Target, a PLAT domain-containing protein from Cytophagales (possibly a single domain of it): MTKILLTKLQCIVNDEIDEDEVFLKYKGEKIWPDSGLYRGIDTSETFDVNVTIENESPEEPMVVELWDFDFLSANDFLGTFTMKIGSDTEGSFSTSMALKEEGSTASYILYWEIL

Starting nanobody (VHH): QVQLVESGGGLVQAGGSLRLSCAASGRTSSIITMGWYRQAPGKQRELVAAITSDDTPKYGDFVKGRFTISRGNAKNTVYLQMNSLSVEDTAVYYCAAKAFPSGYNRNRLGDEEIYWGQGTQVTVSS

Co-folded model of the target and the binder:
């Protein structure tokens, strides 16, 4: 049983025109934000996440998805954060988002800690 | 299942105003967003306005402050107040709702379905 705390989400570059309306998913379920359906986030903003996730298979990476909430149409998948717990038993880390498509300019960092 | 019934469409002179209503019935507690799309002949359907269950509105770029979406006291009805109408606003206006298939569950965001009304014609004459 591996546990990590997702601490912060940072937007480096969003889509150029508007804030992104984002939420996080883990194993098919929305895990953040706890209040409301999404969080509006703009370039250079960082928001607290403070969500614990766990994995029964310590060899498998933990994958968190970032999604864009659409008010009245299907939500859009933006990318993934893949976190591997090698031999570390403690520490604080950051993981850059892997984009859905190579041409996308969106860039996010997820911060996390081993519990 | 969610059912949507629009009303309030019709013929109006350019510069005039119209108010559309959309009433939802059925599994309405599962609705997270309601709003309006429109489609003119030969054009793609486009978002006019939407409002979330926590009363956050969003508008299409062409609206430019002319239209206002609001929710009735009974949360199952939304209104679209359309002011300063022009001939370019002539279209069929469709009510739509985004809802969870089996009840309101924020953990299941991504499982939502879109429900549509029959549409109501708005015609703006010069």
């Amino acid at each position: 049983m591996t546990k990590i705390l997702l601490t912060k989400l940072q937007c480096i570059v969003n889509d150029e025109i508007d804030e992104d309306e984002v939420f996080l998913k883990y194993k098919g379920e929305k895990i953040w934000p706890d209040s409301g359906l999404y969080r509006g986030i703009d370039t250079s903003e960082t928001f607290d996440v403070n969500v614990t996730i766990e994995n029964e298979s310590p060899e498998e990476p933990m994958v968190v998805e970032l999604w864009d909430f659409d008010f009245l149409s299907a939500n859009d998948f933006l990318g993934t954060f893949t976190m591997k717990i090698g031999s570390d038993t403690e520490g604080s880390f950051s993981t850059s988002m892997a984009l859905k498509e190579e041409g996308s300019t969106a860039s996010y960092i997820l911060y996390w800690e081993i519990l | 299942q969610v059912q949507l019934v629009e009303s309030g469409g019709g013929l109006v002179q350019a510069g005039g105003s119209l108010r559309l209503s959309c009433a939802a019935s059925g599994r309405t507690s599962s609705i997270i967003t309601m709003g309006w799309y429109r489609q003119a002949p030969g054009k793609q359907r486009e978002l006019v306005a939407a409002i979330t269950s926590d009363d956050t509105p969003k508008y299409g770029d062409f609206v430019k402050g002319r239209f206002t979406i609001s929710r009735g006291n009974a949360k199952n009805t939304v209104y679209l107040q359309m002011n300063s109408l022009s001939v370019e606003d002539t279209a069929v206006y469709y009510c739509a709702a985004k809802a969870f298939p089996s009840g309101y569950n924020r953990n299941r965001l991504g499982d939502e379905e879109i429900y549509w009304g029959q549409g109501t014609q708005v015609t703006v004459s010069s």

The site centred on the target loop from F69 to N75 and a neighbouring patch that included F23, K25, K30 and L37. In the starting design, binder T33, A50, T52, T56 and K58 surrounded target F71, while binder T33, Y37, L47, A50, A96 and K98 enclosed target L72. From CDR3, K98 and E112 hydrogen-bonded to the loop, and L109 lay against target F23, K30, L37 and F69.

Residues are numbered sequentially along each chain, without an antibody numbering scheme, and all mutations were in the binder. Both the structures and the effects of the mutations were predicted by computer rather than measured.

## Variant 1: positions 33, 50 and 56

Changing T to L at position 33, A to V at 50 and T to E at 56 made predicted affinity fall sharply. All three original residues had touched target F71, and T33 and A50 also met target L72. The variant could not be placed reliably on the target. Crowding around these two hydrophobic side chains was a plausible cause, though no single mutation could be blamed.

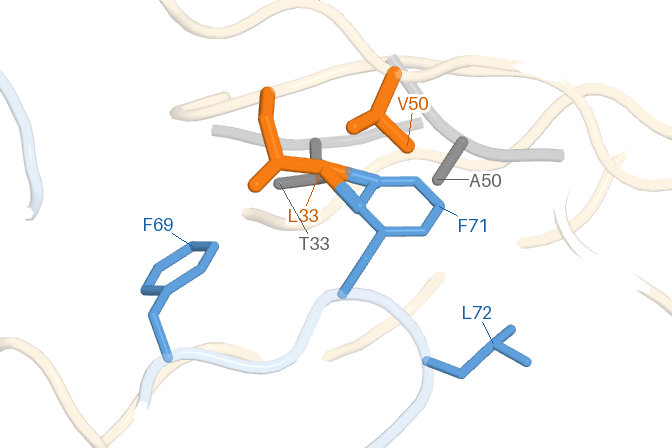
T to L at 33 and A to V at 50 beside target F69, F71 and L72, with old side chains gray, new ones orange and target residues blue. Here and below, any dashes link polar atoms that lie close in one sampled model; the text goes by what most predictions agree on, which may be fewer bonds.

## Variant 2: positions 56 and 57

With T to L at position 56 and P to S at 57, predicted affinity held about level, so the starting design remained the parent. Leucine kept the contact with target F71 and also reached target Y38, while serine, like proline, only grazed F71. Binder T52 gained a contact with target L37, but binder R106 lost its hydrogen bond to the target D34 backbone. These changes may have offset one another.

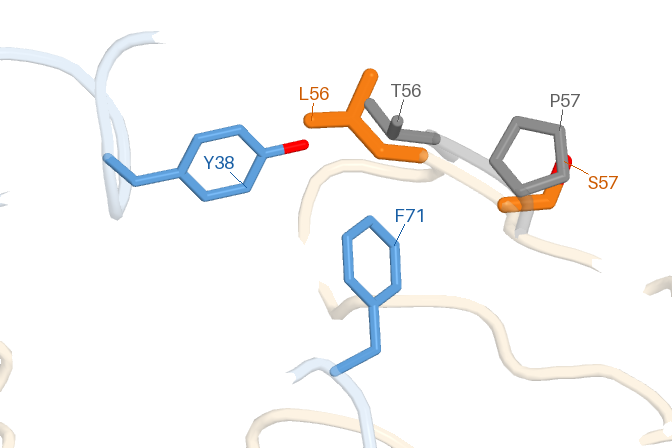
T to L at 56 and P to S at 57, with target Y38 and F71.

## Variant 3: positions 52, 53 and 107

This variant combined T to I at position 52, S to V at 53 and N to R at 107. Predicted affinity rose, and it became the parent. Arginine preserved the backbone-to-backbone hydrogen bond with target K30 and added a salt bridge to target E29. Isoleucine stayed against target F71, offering the ring a more hydrophobic neighbour than threonine, while position 53 had no consistent contact before or after. Either the charge pair or the packing could have helped.

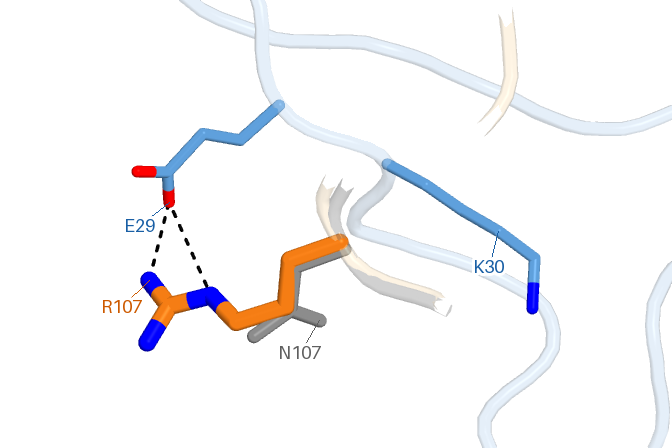
N to R at 107, with target E29 and K30.

## Variant 4: positions 50 and 104

A to M at position 50 and Y to D at 104 brought a large fall in predicted affinity. Binder A50 had sat against target F71 and L72, whereas Y104 had only brushed target L37. No dependable model of the complex emerged. As in variant 1, a larger residue at 50 may have lacked room, although the new charge at 104 could also have mattered.

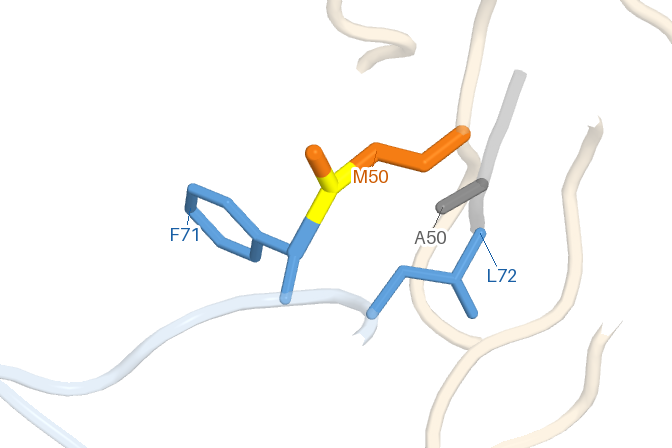
A to M at 50, with target F71 and L72.

## Variant 5: positions 96, 109 and 111

After A to V at position 96, L to R at 109 and D to E at 111, predicted affinity fell steeply. In the parent, A96 lined the pocket for target L72, L109 covered the patch around target F23, and D111 skimmed target K25. The new arrangement was uncertain, but a charge on that largely hydrophobic patch and extra bulk in the pocket were both likely liabilities.

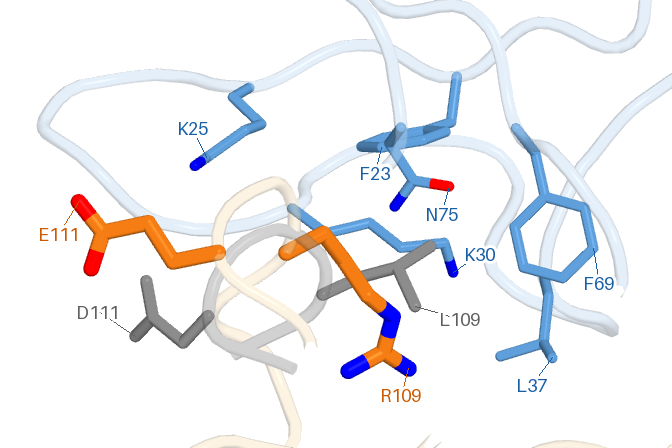
L to R at 109 and D to E at 111, with target F23, K25, K30, L37 and F69.

## Variant 6: positions 98, 104 and 109

The mutations were K to A at position 98, Y to F at 104 and L to D at 109, and predicted affinity fell far below the parent's. Binder K98 had hydrogen-bonded to target N75 and the backbone of D70 and S73, which an alanine side chain cannot do. Aspartate was also a poor substitute for leucine's nonpolar surface. Without a trustworthy structure, these two losses were only the probable causes.

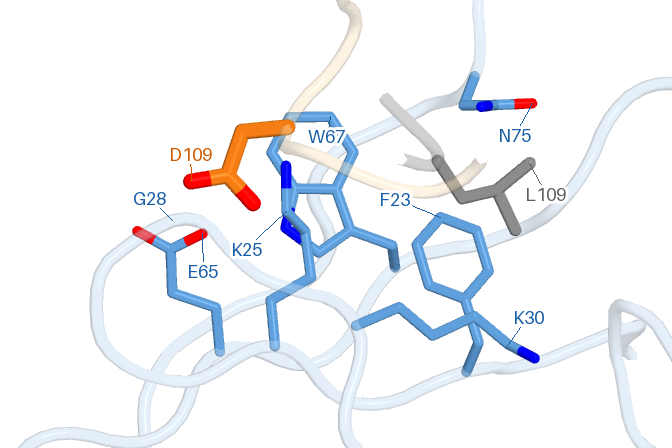
L to D at 109, with the variant overlaid on the parent's pose near target F23, K25 and K30.

## Variant 7: positions 56, 110 and 112

T to V at position 56, G to D at 110 and E to Y at 112 together lowered predicted affinity greatly. Binder E112 had hydrogen-bonded to target N75. G110 had lightly touched target K25 and N75, as T56 had target F71. The variant's placement was unresolved. Replacing the glutamate may have cost its bond, and replacing glycine may have strained the backbone next to binder L109.

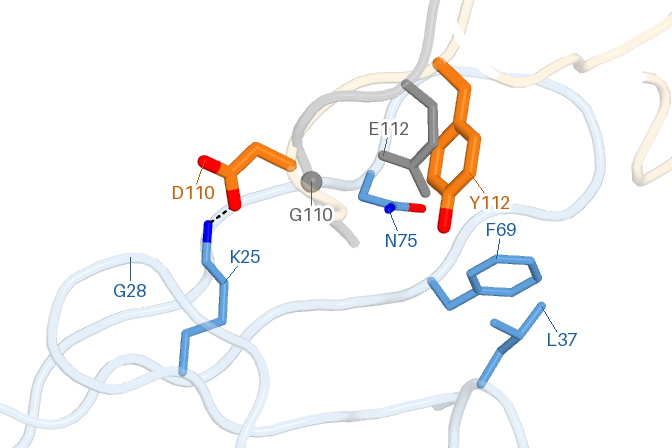
E to Y at 112 and G to D at 110, with target K25, F69 and N75.

## Variant 8: positions 33 and 97

Pairing T to V at position 33 with A to Y at 97 sent predicted affinity sharply down and left the binding geometry uncertain. Valine resembles threonine in shape but lacks its hydroxyl, so the hydrogen bond to the target F71 backbone was probably lost. Binder A97 had hardly contacted target L72, yet a tyrosine at the base of CDR3 could have disturbed the nanobody's own packing.

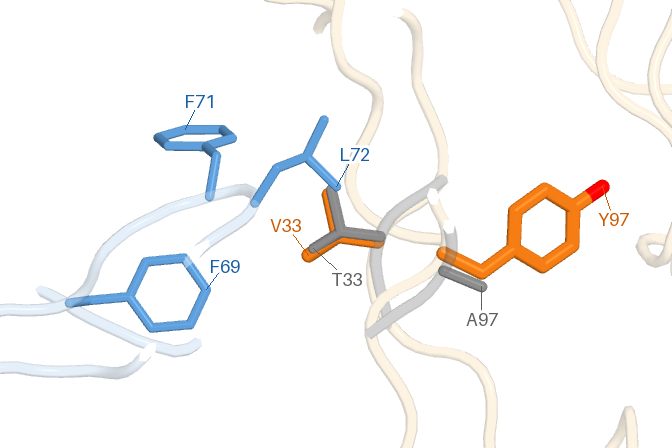
T to V at 33 and A to Y at 97, with target F69, F71 and L72.

## Variant 9: positions 58, 107 and 109

Here K to R at position 58 accompanied R to N at 107 and L to Y at 109. Predicted affinity fell. Binder R58 stayed on target F71 and gained a salt bridge to target E21, but the reversion at 107 removed the one to target E29. Tyrosine still met target F23, K30 and L37, while losing the F69 contact and the backbone hydrogen bond to K25. These losses apparently outweighed the gains, which included contacts from binder I52 to target L37 and F69.

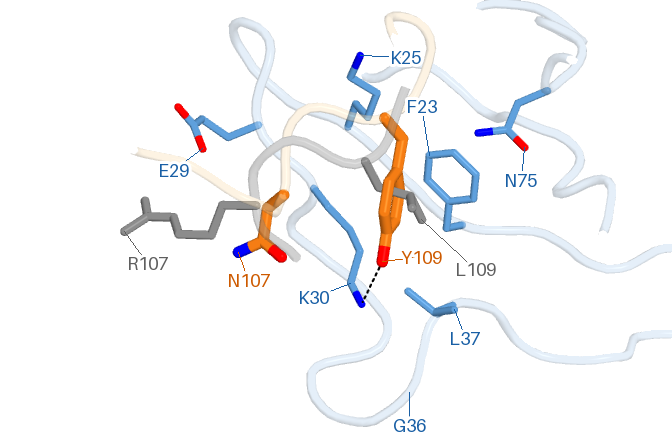
L to Y at 109 and R to N at 107, with target F23, K25, E29, K30 and L37.

## Variant 10: positions 35, 97 and 106

With G to H at position 35, A to S at 97 and R to K at 106, predicted affinity dropped heavily. Binder R106 had bonded to the target D34 backbone and rested on target L37, while G35 and A97 were only marginally in contact with target L72. The new contacts could not be established. Histidine may have intruded on space that glycine had left open for L72.

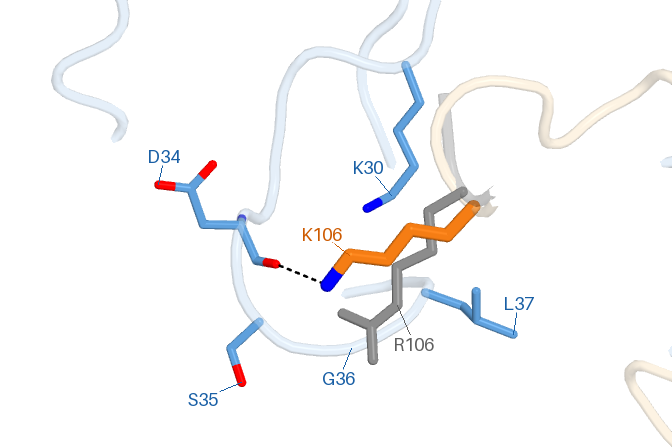
R to K at 106, with target K30, D34 and L37.

## Variant 11: positions 33, 35 and 98

T to V at position 33, G to L at 35 and K to S at 98 produced a steep fall in predicted affinity, with no credible docked structure. Binder T33 and K98 had both hydrogen-bonded to the target loop's backbone. Valine has no polar side-chain group and serine lacks lysine's reach, while leucine added bulk near target L72. Any of these could have contributed.

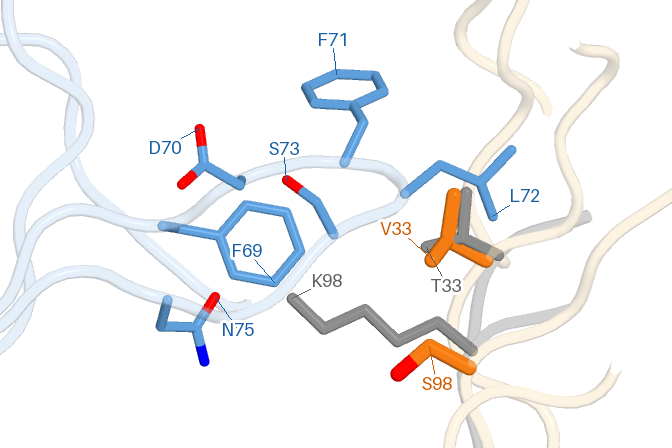
K to S at 98 and T to V at 33, with the variant overlaid on the parent's pose near target D70, F71, L72, S73 and N75.

## Variant 12: positions 35, 109 and 110

This variant carried G to I at position 35, L to I at 109 and G to Q at 110, and predicted affinity fell a long way. The model was too uncertain to read for contacts. Both glycines had been at the fringe of the interface, so their small size or backbone freedom may have mattered. Isoleucine, which branches nearer the backbone than leucine, may also have fitted the target F23 patch less well.

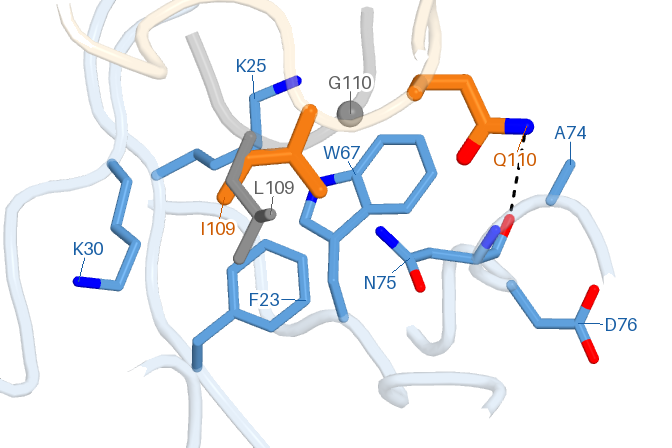
L to I at 109 and G to Q at 110, with target F23, K25, K30 and N75.

## Variant 13: positions 57 and 105

P to T at position 57 and N to D at 105 raised predicted affinity, and both joined the mutations from variant 3 in the new parent. Position 57 only grazed target F71 with either residue, and position 105 had no lasting contact. The contacts did not explain the rise.

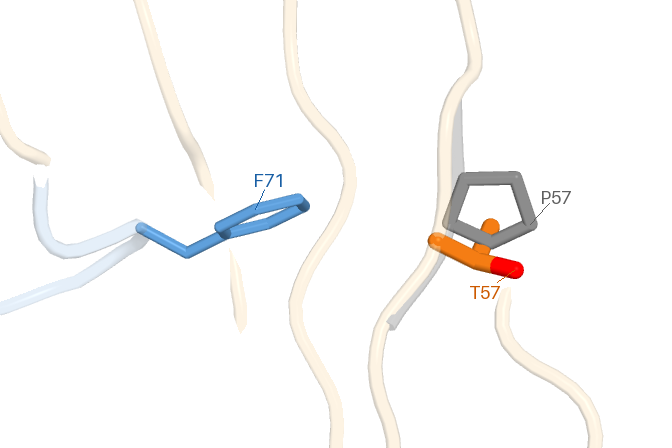
P to T at 57, with target F71.

## Variant 14: positions 106 and 109

When R to Y at position 106 was combined with L to Y at 109, predicted affinity fell. Binder Y106 remained on target L37 but lost arginine's hydrogen bond to the target D34 backbone. Y109 held none of leucine's contacts with target F23, K25, K30, L37 and F69, although binder I52 picked up F69. Together with variant 9, this suggested that a large, rigid ring suited position 109 poorly.

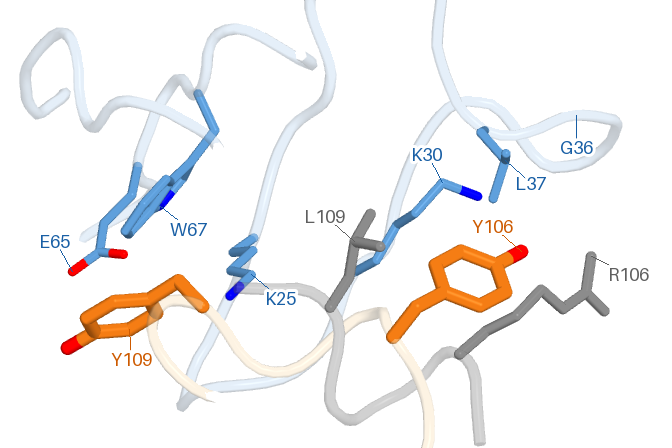
L to Y at 109 and R to Y at 106, with the parent overlaid on the new pose near target K25, K30 and L37.

## Variant 15: positions 33, 56 and 106

T to G at position 33, T to N at 56 and R to E at 106 left predicted affinity essentially unchanged, and the parent was retained. Glycine gave up the hydrogen bond to target F71 and most of the packing on F71 and L72. Asparagine stayed on F71 and added a hydrogen bond to target Y38. Glutamate kept touching target L37 and exchanged the bond to target D34 for a salt bridge with target K30. Gains and losses seemed to balance.

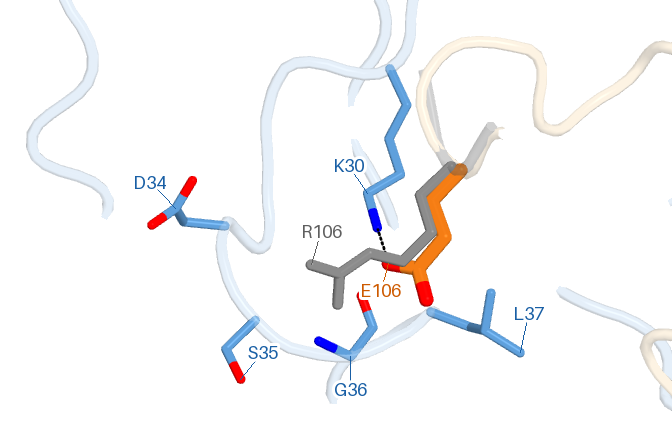
R to E at 106, with target K30, D34 and L37.

## Variant 16: positions 97 and 109

Following A to D at position 97 and L to I at 109, predicted affinity fell sharply. Isoleucine retained target F23, K30 and L37 but lost F69 and the backbone hydrogen bond to K25, and binder R106 came away from target L37. Position 97 still made only a glancing contact with target L72, so any cost of aspartate may have arisen within the nanobody. The two effects could not be separated.

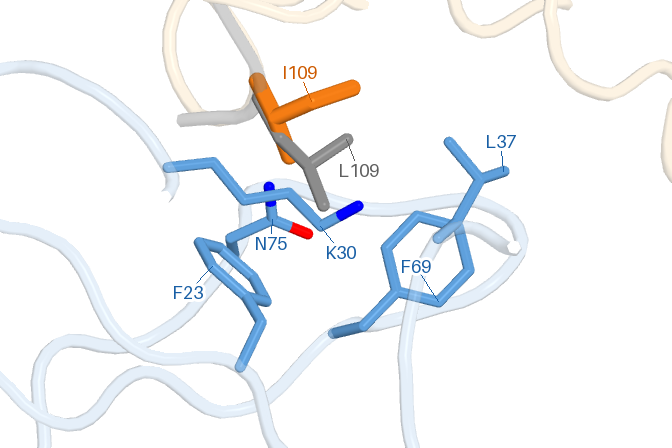
L to I at 109, with target F23, K30, L37 and F69.

## Variant 17: positions 33, 101 and 106

With T to G at position 33, P to R at 101 and R to E at 106, predicted affinity rose, making this variant the parent. Glycine again had little contact with target F71 and L72, and neither residue at 101 engaged the target consistently. Binder E106 lay on target L37 without the D34 hydrogen bond or a bridge to K30, while binder K58 gained a salt bridge to target E21. Variant 15 differed only at 56 and 101, so the advantage over it came from keeping T56, introducing R101, or both.

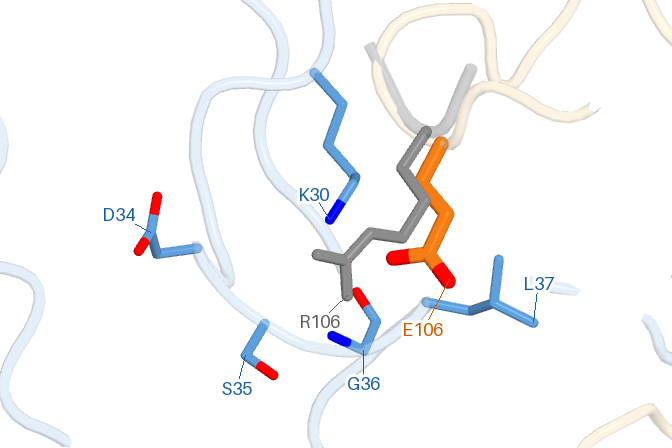
R to E at 106, with target K30, D34, G36 and L37.

## Variant 18: positions 56 and 106

T to N at position 56 and E to R at 106 lowered predicted affinity. Asparagine again added a hydrogen bond to target Y38 while staying on F71, and arginine touched target L37 as glutamate had, so the contacts did not account for the fall. Restoring a positive charge near target K30 may have been unfavourable, or N56 may have carried a cost both here and in variant 15.

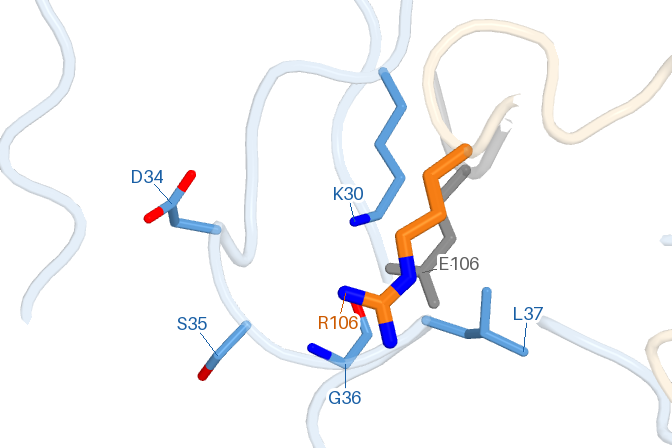
E to R at 106, with target K30, D34, G36 and L37.

## The best design and what the target favoured

Variant 17 was the best design overall: QVQLVESGGGLVQAGGSLRLSCAASGRTSSIIGMGWYRQAPGKQRELVAAIIVDDTTKYGDFVKGRFTISRGNAKNTVYLQMNSLSVEDTAVYYCAAKAFRSGYDERRLGDEEIYWGQGTQVTVSS

It carried I52, V53 and R107 from variant 3, T57 and D105 from variant 13, and its own G33, R101 and E106. Its predicted affinity was far above that of the starting design, and its interface was modelled with moderate confidence.

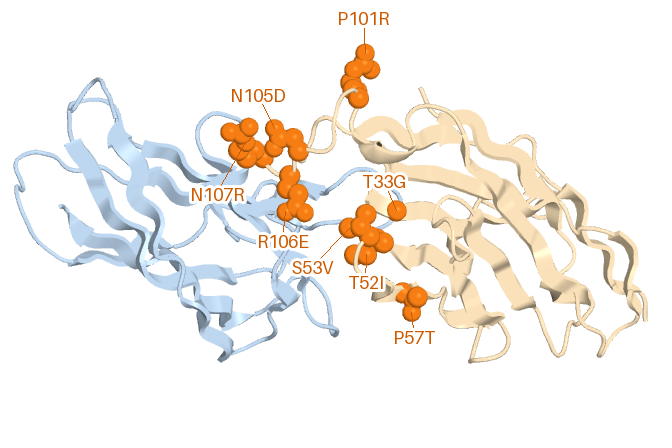
The final complex, with the target pale blue, the binder pale orange and side chains that differ from the start shown as orange spheres.

The predictions favoured a close, largely hydrophobic fit around target F71 and L72, supplied by binder Y37, L47, A50, I52, T56, K58 and A96, with I32 on target F69. Binder Y37, K98 and E112 held the same loop through hydrogen bonds. The bond from T33 proved dispensable in variants with glycine there, whereas those with valine or leucine fared badly.

On the neighbouring patch, the preferred anchor was leucine at binder position 109. Predicted affinity fell in every variant with a charged, aromatic or β-branched replacement. Around the edge, the best design placed binder K58 against target E21 and had glutamate at 106, near target K30. Binder R107 kept its backbone bond to K30, although its salt bridge to target E29 was absent from the final model.

Because mutations always came in groups, these preferences remained inferences. Within that limit, the predictions favoured keeping binder K98, L109 and E112, and avoiding larger side chains at G35, A50, A96, A97 and G110. Reaching for target Y38 from position 56 never came with a rise in predicted affinity.